Side-chain changes in a nanobody against an archaeal UPF0033 domain

A phenylalanine on an early strand marks this site, next to a helix that carries tyrosines and lysines. The target is a UPF0033 domain-containing protein from a Candidatus Bathyarchaeota archaeon, possibly just one domain of it, and the binder is a 122-residue nanobody. All structures and binding effects here are computed, and none has been measured.

Target sequence: MSIKFEKIGEGHFLLEILGYTCPYPTLYTVKTLSKLSSGDLLEVVTDSRPSCETIPQTVEKKGYKVLGVTQIGKALWKMTIKI

Starting nanobody: QVQLQESGGGLVQAGGSLRLSCAASGTTDGYLGDGWYRQAPGKEREFVATIFMSGRTKYADSVKGRFTISRDNAKNTVYLQMNSLKPEDTAVYYCAVEKLDPRYPGGSVYYWGQGTQVTVSS

The predicted pose of the binder on its target:
């Protein structure tokens, strides 16, 4: 299990959440978004397939925009969220 | 395991300035932001300032315009520049780091330094 949050460019952040089951990836994503600024991009990487549905649904209800969800490995997904 | 060490406190006359430093050991993985808190004798610890990983800052009303928080990512160090100090600013100042942690219900935990004394004489 690991969690990594880092700046990867101006206004551009990466949150990597590996080895956690629902609801933890969604919980960490929401917590992290609350610390960012309007106009920032957050890339969320997880190996939790249920989170690929719950994260977009939850963050959009909170007013964030999901720009895409892409599978980047056999059991690895990336979501891009606009604050 | 995050270790925080404050420095830069001391005795200063009202109207003076001090710069506090807080050096963190360990990685910044999962850090959400850095902050300063203070505790005067007989009072509860209170918020002073925070700087988030995004660069956004927040200040207590009592210090706005006088205190400035900043961060040097290369040194993993956060600073608090305190200007126009008043006797009411006398307190032990603590730095804190908020870090994502799955073991806690809120999704994050705070790590605290040992504190540095700031005394402002009239």
């Amino acid at each position: 299990m690991s969690i990594k949050f880092e700046k990867i460019g101006e206004g551009h952040f990466l949150l990597e959440i590996l080895g956690y089951t629902c609801p933890y990836p969604t919980l960490y994503t929401v917590k992290t978004l609350s610390k960012l600024s309007s106009g920032d991009l957050l890339e969320v990487v997880t190996d939790s397939r249920p989170s690929c549905e719950t994260i977009p649904q939850t963050v959009e209800k909170k007013g964030y925009k999901v720009l895409g969800v892409t599978q980047i490995g056999k059991a690895l997904w990336k979501m891009t969220i606009k604050i | 395991q995050v270790q925080l060490q404050e420095s830069g406190g001391g005795l200063v006359q009202a109207g003076g300035s001090l710069r506090l430093s807080c050096a963190a050991s360990g990685t910044t993985d999962g850090y959400l932001g850095d902050g300063w808190y203070r505790q005067a004798p007989g009072k509860e610890r209170e918020f002073v300032a925070t700087i988030f990983m995004s660069g956004r800052t927040k200040y207590a009303d009592s210090v706005k315009g006088r205190f400035t928080i900043s961060r040097d990512n290369a040194k993993n160090t956060v600073y608090l520049q305190m200007n126009s100090l008043k006797p009411e600013d006398t307190a032990v100042y603590y730095c804190a780091v908020e870090k994502l942690d799955p073991r806690y219900p809120g999704g994050s935990v705070y790590y605290w330094g040992q504190g540095t004394q700031v005394t402002v004489s009239s």

Numbering runs straight along each chain, with no antibody scheme. At the start, the binder's CDR1 lies against the target's K4 and that phenylalanine, F5. CDR2 reaches the end of the helix and the loop after it, while CDR3 supplies E98, which forms salt bridges with the target's K31 and K35. Each mutant is compared with the parent, meaning the best design up to that point.

The first change is P105W in CDR3, where the proline only grazes the target's L27. Assuming the binder acquires it, the complex is predicted to be less stable. The mutant has no reliable pose. So little contact explains little, though proline may help shape the loop.

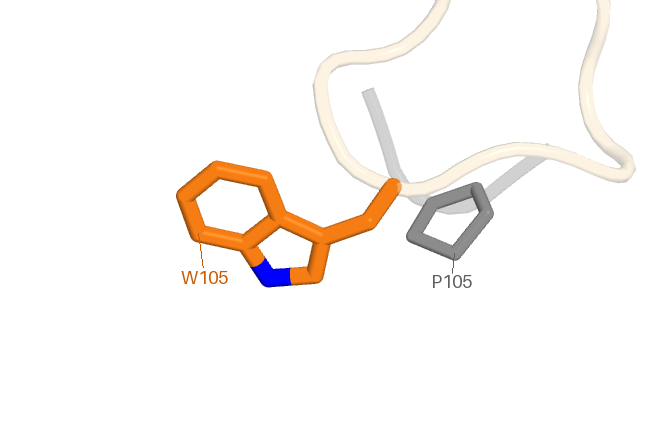
P105W, with no target residue near enough to draw; close-ups show the old side chain in gray, the new in orange and target residues in blue. Only one of the repeated predictions is pictured each time, with dashes for its possible hydrogen bonds; some don't hold up in repeat predictions, and the text doesn't count them.

P102I replaces another CDR3 proline, this one resting against the target's Y20 and Y28. With it, modelled binding weakens, and no clear binding mode emerges. Proline rings sit well on aromatic faces and restrict the backbone, and isoleucine may reproduce neither effect.

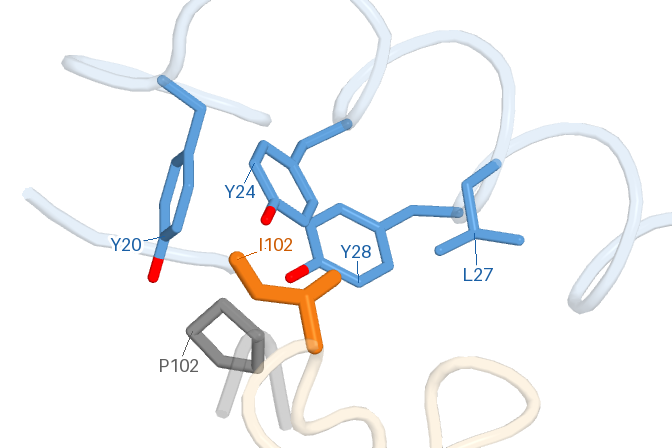
P102I overlaid on the parent's pose, with target Y20, Y24, L27 and Y28.

G30F adds a ring in CDR1, where glycine brushes the target's K4 and F5. This mutant is expected to engage the target less strongly than the parent. Its placement is uncertain, perhaps because a rigid ring cannot fit so close to the strand.

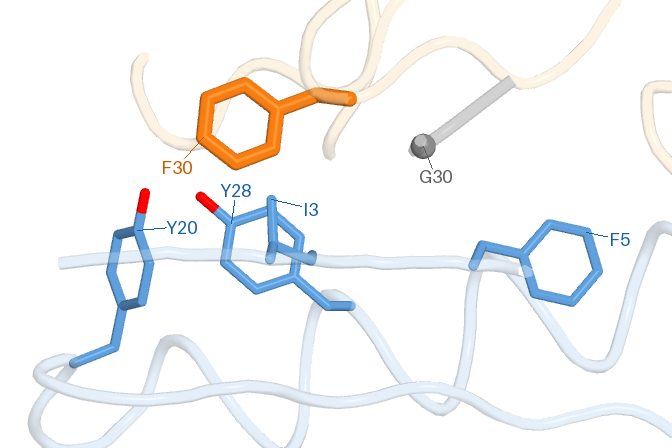
G30F with target I3, F5, Y20 and Y28.

Next door, D29M replaces an aspartate lying against the target's K4. The predicted complex is less stable, with no dependable pose. Removing a negative charge beside a lysine could be the cost, although the parent shows no salt bridge there.

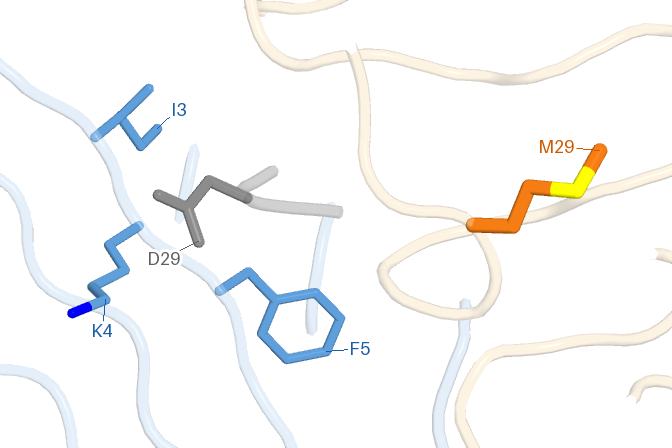
D29M overlaid on the parent's pose, with target I3, K4 and F5.

Y104I changes a CDR3 tyrosine that has no consistent contact with the target. With it, predicted binding improves, and this mutant becomes the parent. The backbones of binder I104 and D101 now hydrogen bond to the target's Y28, while binder P102 gives up its packing on target Y20 and Y28. Binder L100 reaches the target's F5, and binder G30 makes a backbone-to-backbone hydrogen bond with that same residue. Since the isoleucine side chain makes no new contact itself, the likely benefit is that the loop settles differently.

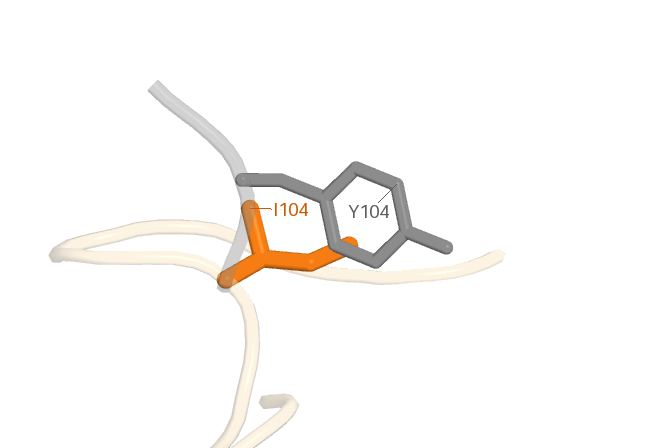
Y104I, with no target residue close enough to draw.

L100P alters the CDR3 leucine that now sits against the target's I3 and F5. The mutant is predicted to bind far less strongly than the parent, and it cannot be placed with confidence. Proline has less reach and no backbone NH, so it probably both uncovers this hydrophobic patch and distorts the loop.

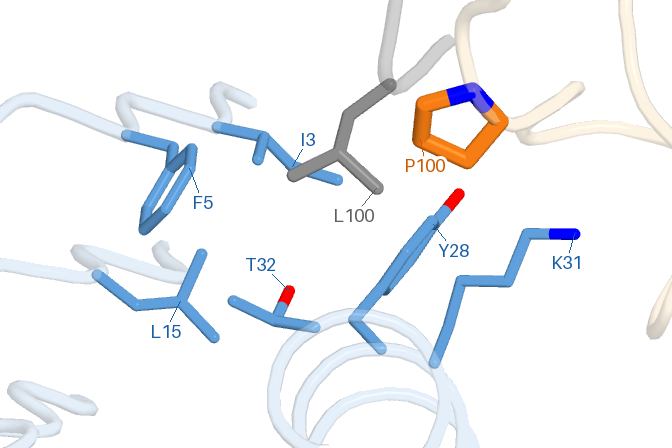
L100P overlaid on the parent's pose, with target I3, F5, L15, Y28, K31 and T32.

S108P, farther along CDR3, replaces a serine in marginal contact with the target's K31. Assuming this change, the computed complex is much less stable, and its geometry is unresolved. That contact hardly accounts for the loss; the loop may need a backbone shape that proline forbids.

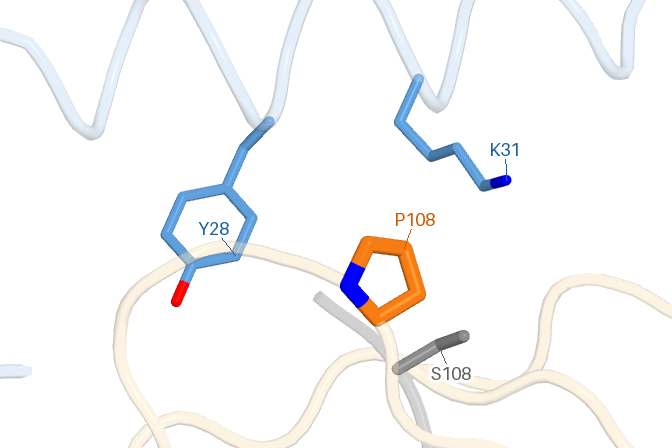
S108P with target Y28 and K31.

S54Y takes us to CDR2. The serine lies against the target's F13 and L36 and hydrogen bonds to its S37 and the backbone of its K35. With tyrosine, predicted binding weakens sharply and no trustworthy pose remains. The corner where the helix ends seems too tight for a ring.

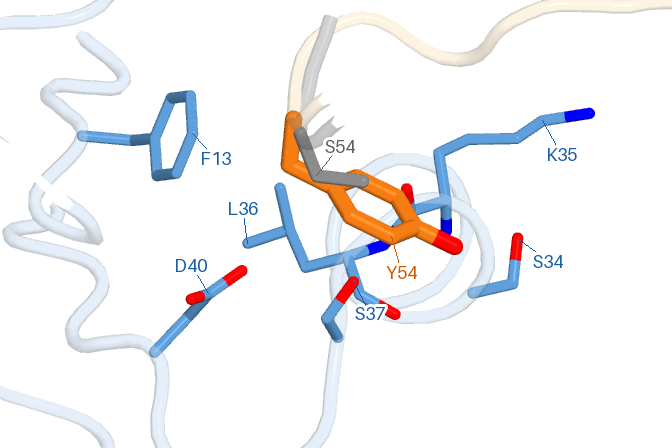
S54Y overlaid on the parent's pose, with target F13, S34, K35, L36, S37 and D40.

L32I swaps isomers in CDR1, where the leucine nestles among the target's F5, K31 and K35. The mutant is expected to engage the target far less strongly than the parent. It has no settled binding mode. Isoleucine is similarly hydrophobic but branches nearer the backbone, which suggests that shape matters here.

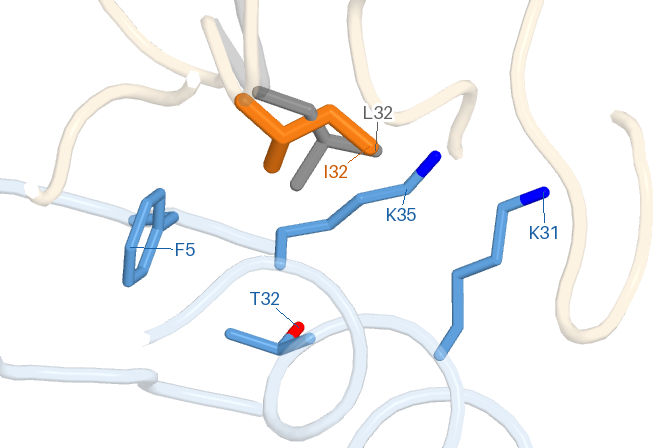
L32I with target F5, K31, T32 and K35.

L32G removes that same side chain from between the target's F5 and the two lysines. The modelled complex is much less stable, again without a credible pose. Glycine presumably leaves a hole. Together, the two mutants suggest that this spot needs both the volume and the shape of leucine.

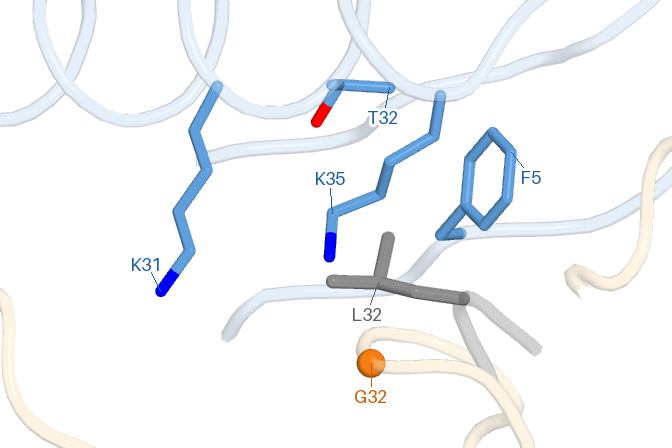
L32G with target F5, K31, T32 and K35.

F52I replaces the CDR2 ring that leans on the target's K35. With it, computed binding weakens, and the binder's position becomes uncertain. Lysine has a long hydrocarbon stem, which a flat ring probably covers better than isoleucine does.

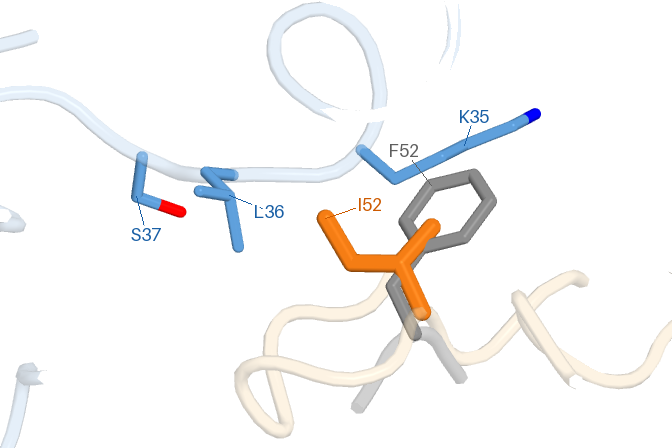
F52I with target K35, L36 and S37.

G30F comes up again on the Y104I parent, where the glycine's backbone hydrogen bonds to that of the target's F5. The mutant is predicted to bind less strongly than this parent too. No convincing pose appears, and the ring may keep the two backbones from meeting.

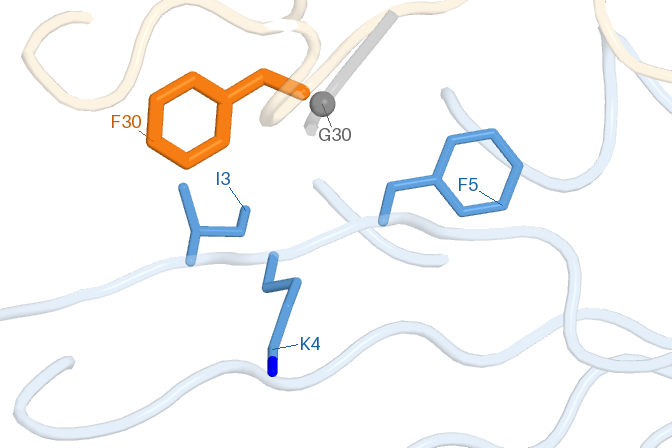
G30F with target I3, K4 and F5.

M53V shortens a CDR2 side chain that contacts the target's F5. Assuming the binder acquires it, the complex is predicted to be far more stable, so Y104I/M53V becomes the parent. Valine sits against both F5 and F13 of the target, and binder S54 adds packing on target S37. A compact, branched side chain probably fits against the two rings more snugly than methionine, with less flexibility to lose on binding.

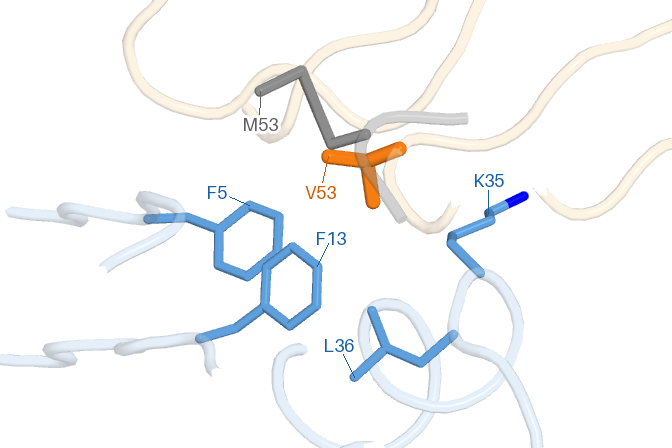
M53V with target F5, F13, K35 and L36.

Y31I changes a CDR1 tyrosine that only skims the target's F5. With it, modelled binding weakens. Isoleucine makes the same faint contact, so the interface offers no explanation; the tyrosine may support the binder's own loop.

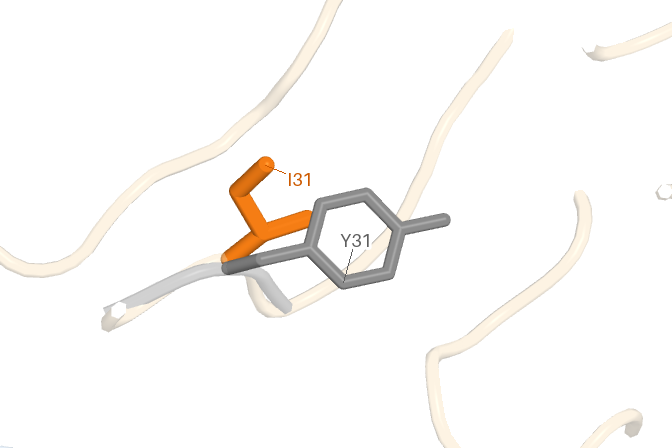
Y31I, with no target residue close enough to draw.

S54G deletes the serine side chain. In this parent, the serine rests on the target's L36 and S37 and hydrogen bonds to S37 and the K35 backbone. The mutant is expected to engage the target about as strongly as the parent, which stays in place. Glycine hydrogen bonds to both partners through its backbone. Binder V53 trades target F13 for K35, and binder D29 gains contact with target K4. The hydroxyl appears dispensable when the backbone can get close enough to stand in.

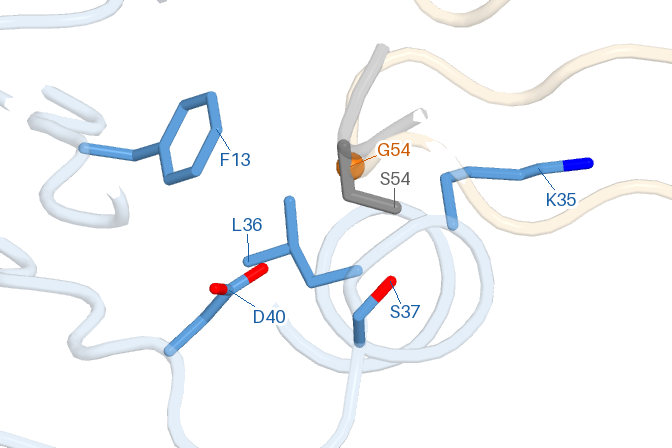
S54G with target F13, K35, L36, S37 and D40.

S54Y is now tried alongside V53, replacing the same serine against the target's K35, L36 and S37. The predicted complex is much less stable and has no well-defined pose. Shortening the neighboring residue apparently makes no room for tyrosine.

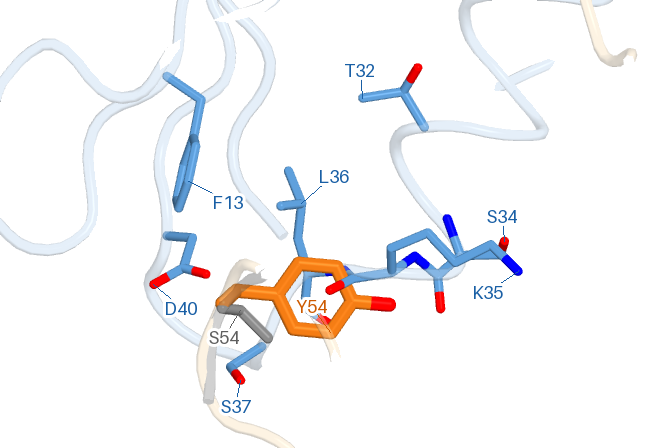
S54Y overlaid on the parent's pose, with target F13, T32, S34, K35, L36, S37 and D40.

S54N puts an amide in place of that serine and its hydrogen bonds to the target's K35 and S37. With it, computed binding weakens greatly. Yet asparagine finds partners, lying against the target's F13 and L36 and hydrogen bonding to its S37 and D40. The bond to the K35 backbone is gone, however, and binder R56 exchanges its bonds to the backbone of target S34 and L36 for one to S37. In CDR3, the backbone bond to target Y28 from G106 is lost and one from P102 appears. Taken with glycine and tyrosine, this suggests that a residue larger than serine pushes CDR2 off the end of the helix, whatever new bonds it makes.

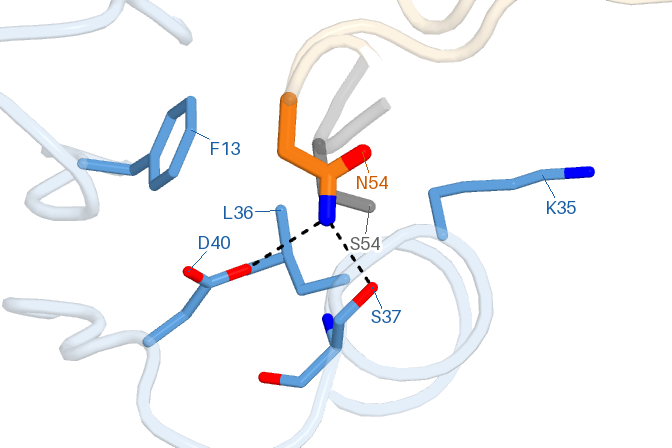
S54N with target F13, K35, L36, S37 and D40.

G30N gives a polar side chain to the glycine that pairs with the backbone of the target's F5. The mutant is predicted to bind more strongly than the parent and is kept. Asparagine hydrogen bonds to the backbone of the target's I3 and F5 and also rests against I3. Binder D29 loses its bond to the target's F5 backbone, while binder L100 gains contact with target Y28. An exposed strand offers free backbone groups, which a small amide can likely satisfy where phenylalanine cannot.

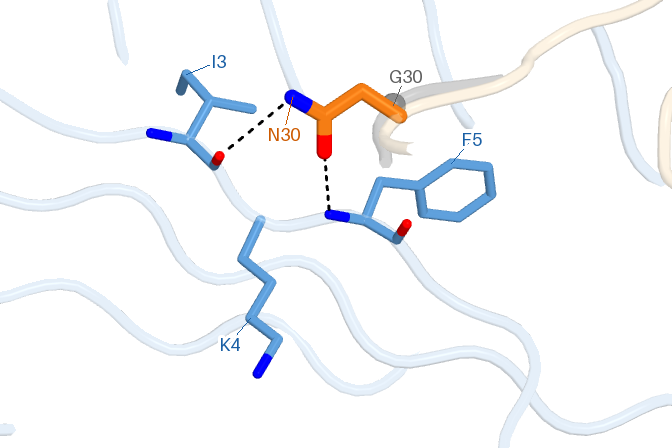
G30N with target I3, K4 and F5.

The best design overall is G30N/M53V/Y104I. It is predicted to bind far better than the starting nanobody, and its modelled interface is a confident one.

Final nanobody: QVQLQESGGGLVQAGGSLRLSCAASGTTDNYLGDGWYRQAPGKEREFVATIFVSGRTKYADSVKGRFTISRDNAKNTVYLQMNSLKPEDTAVYYCAVEKLDPRIPGGSVYYWGQGTQVTVSS

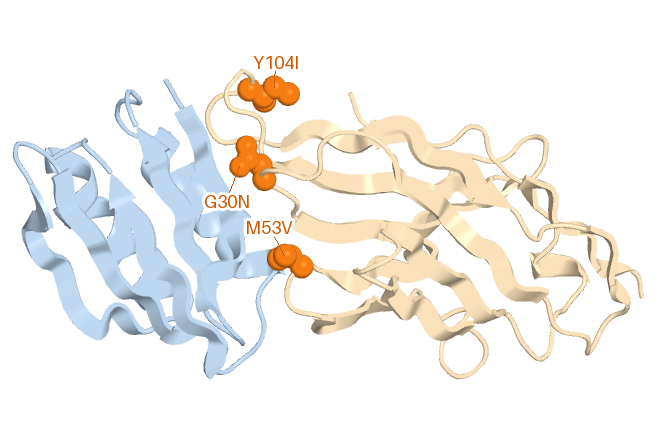
The whole final complex, with the target in pale blue, the binder in pale orange and side chains that differ from the start as orange spheres.

So what does this target want? The predictions favor well-fitted hydrophobic cover for its F5, from leucines at binder positions 32 and 100 and a compact valine at 53 that also reaches target F13. Along the strand, they favor asparagine at binder 30 to hydrogen bond with the backbone. At the helix, they favor an aromatic ring at binder 52 against target K35, and serine or glycine at 54, with binder R56 bonded to the target backbone nearby. Binder E98 pairs with the target's K31 and K35 in the final model, although no mutant tests it. In CDR3, isoleucine at 104 is preferred to tyrosine, probably because it lets the loop backbone meet the target's Y28.

The predictions argue against phenylalanine at binder 30, larger residues at 54, and even a swap to isoleucine at 32. They also disfavor adding proline at 100 or 108 and the replacements tried for binder D29, Y31, P102 and P105, so a residue that makes little contact is not necessarily free to change.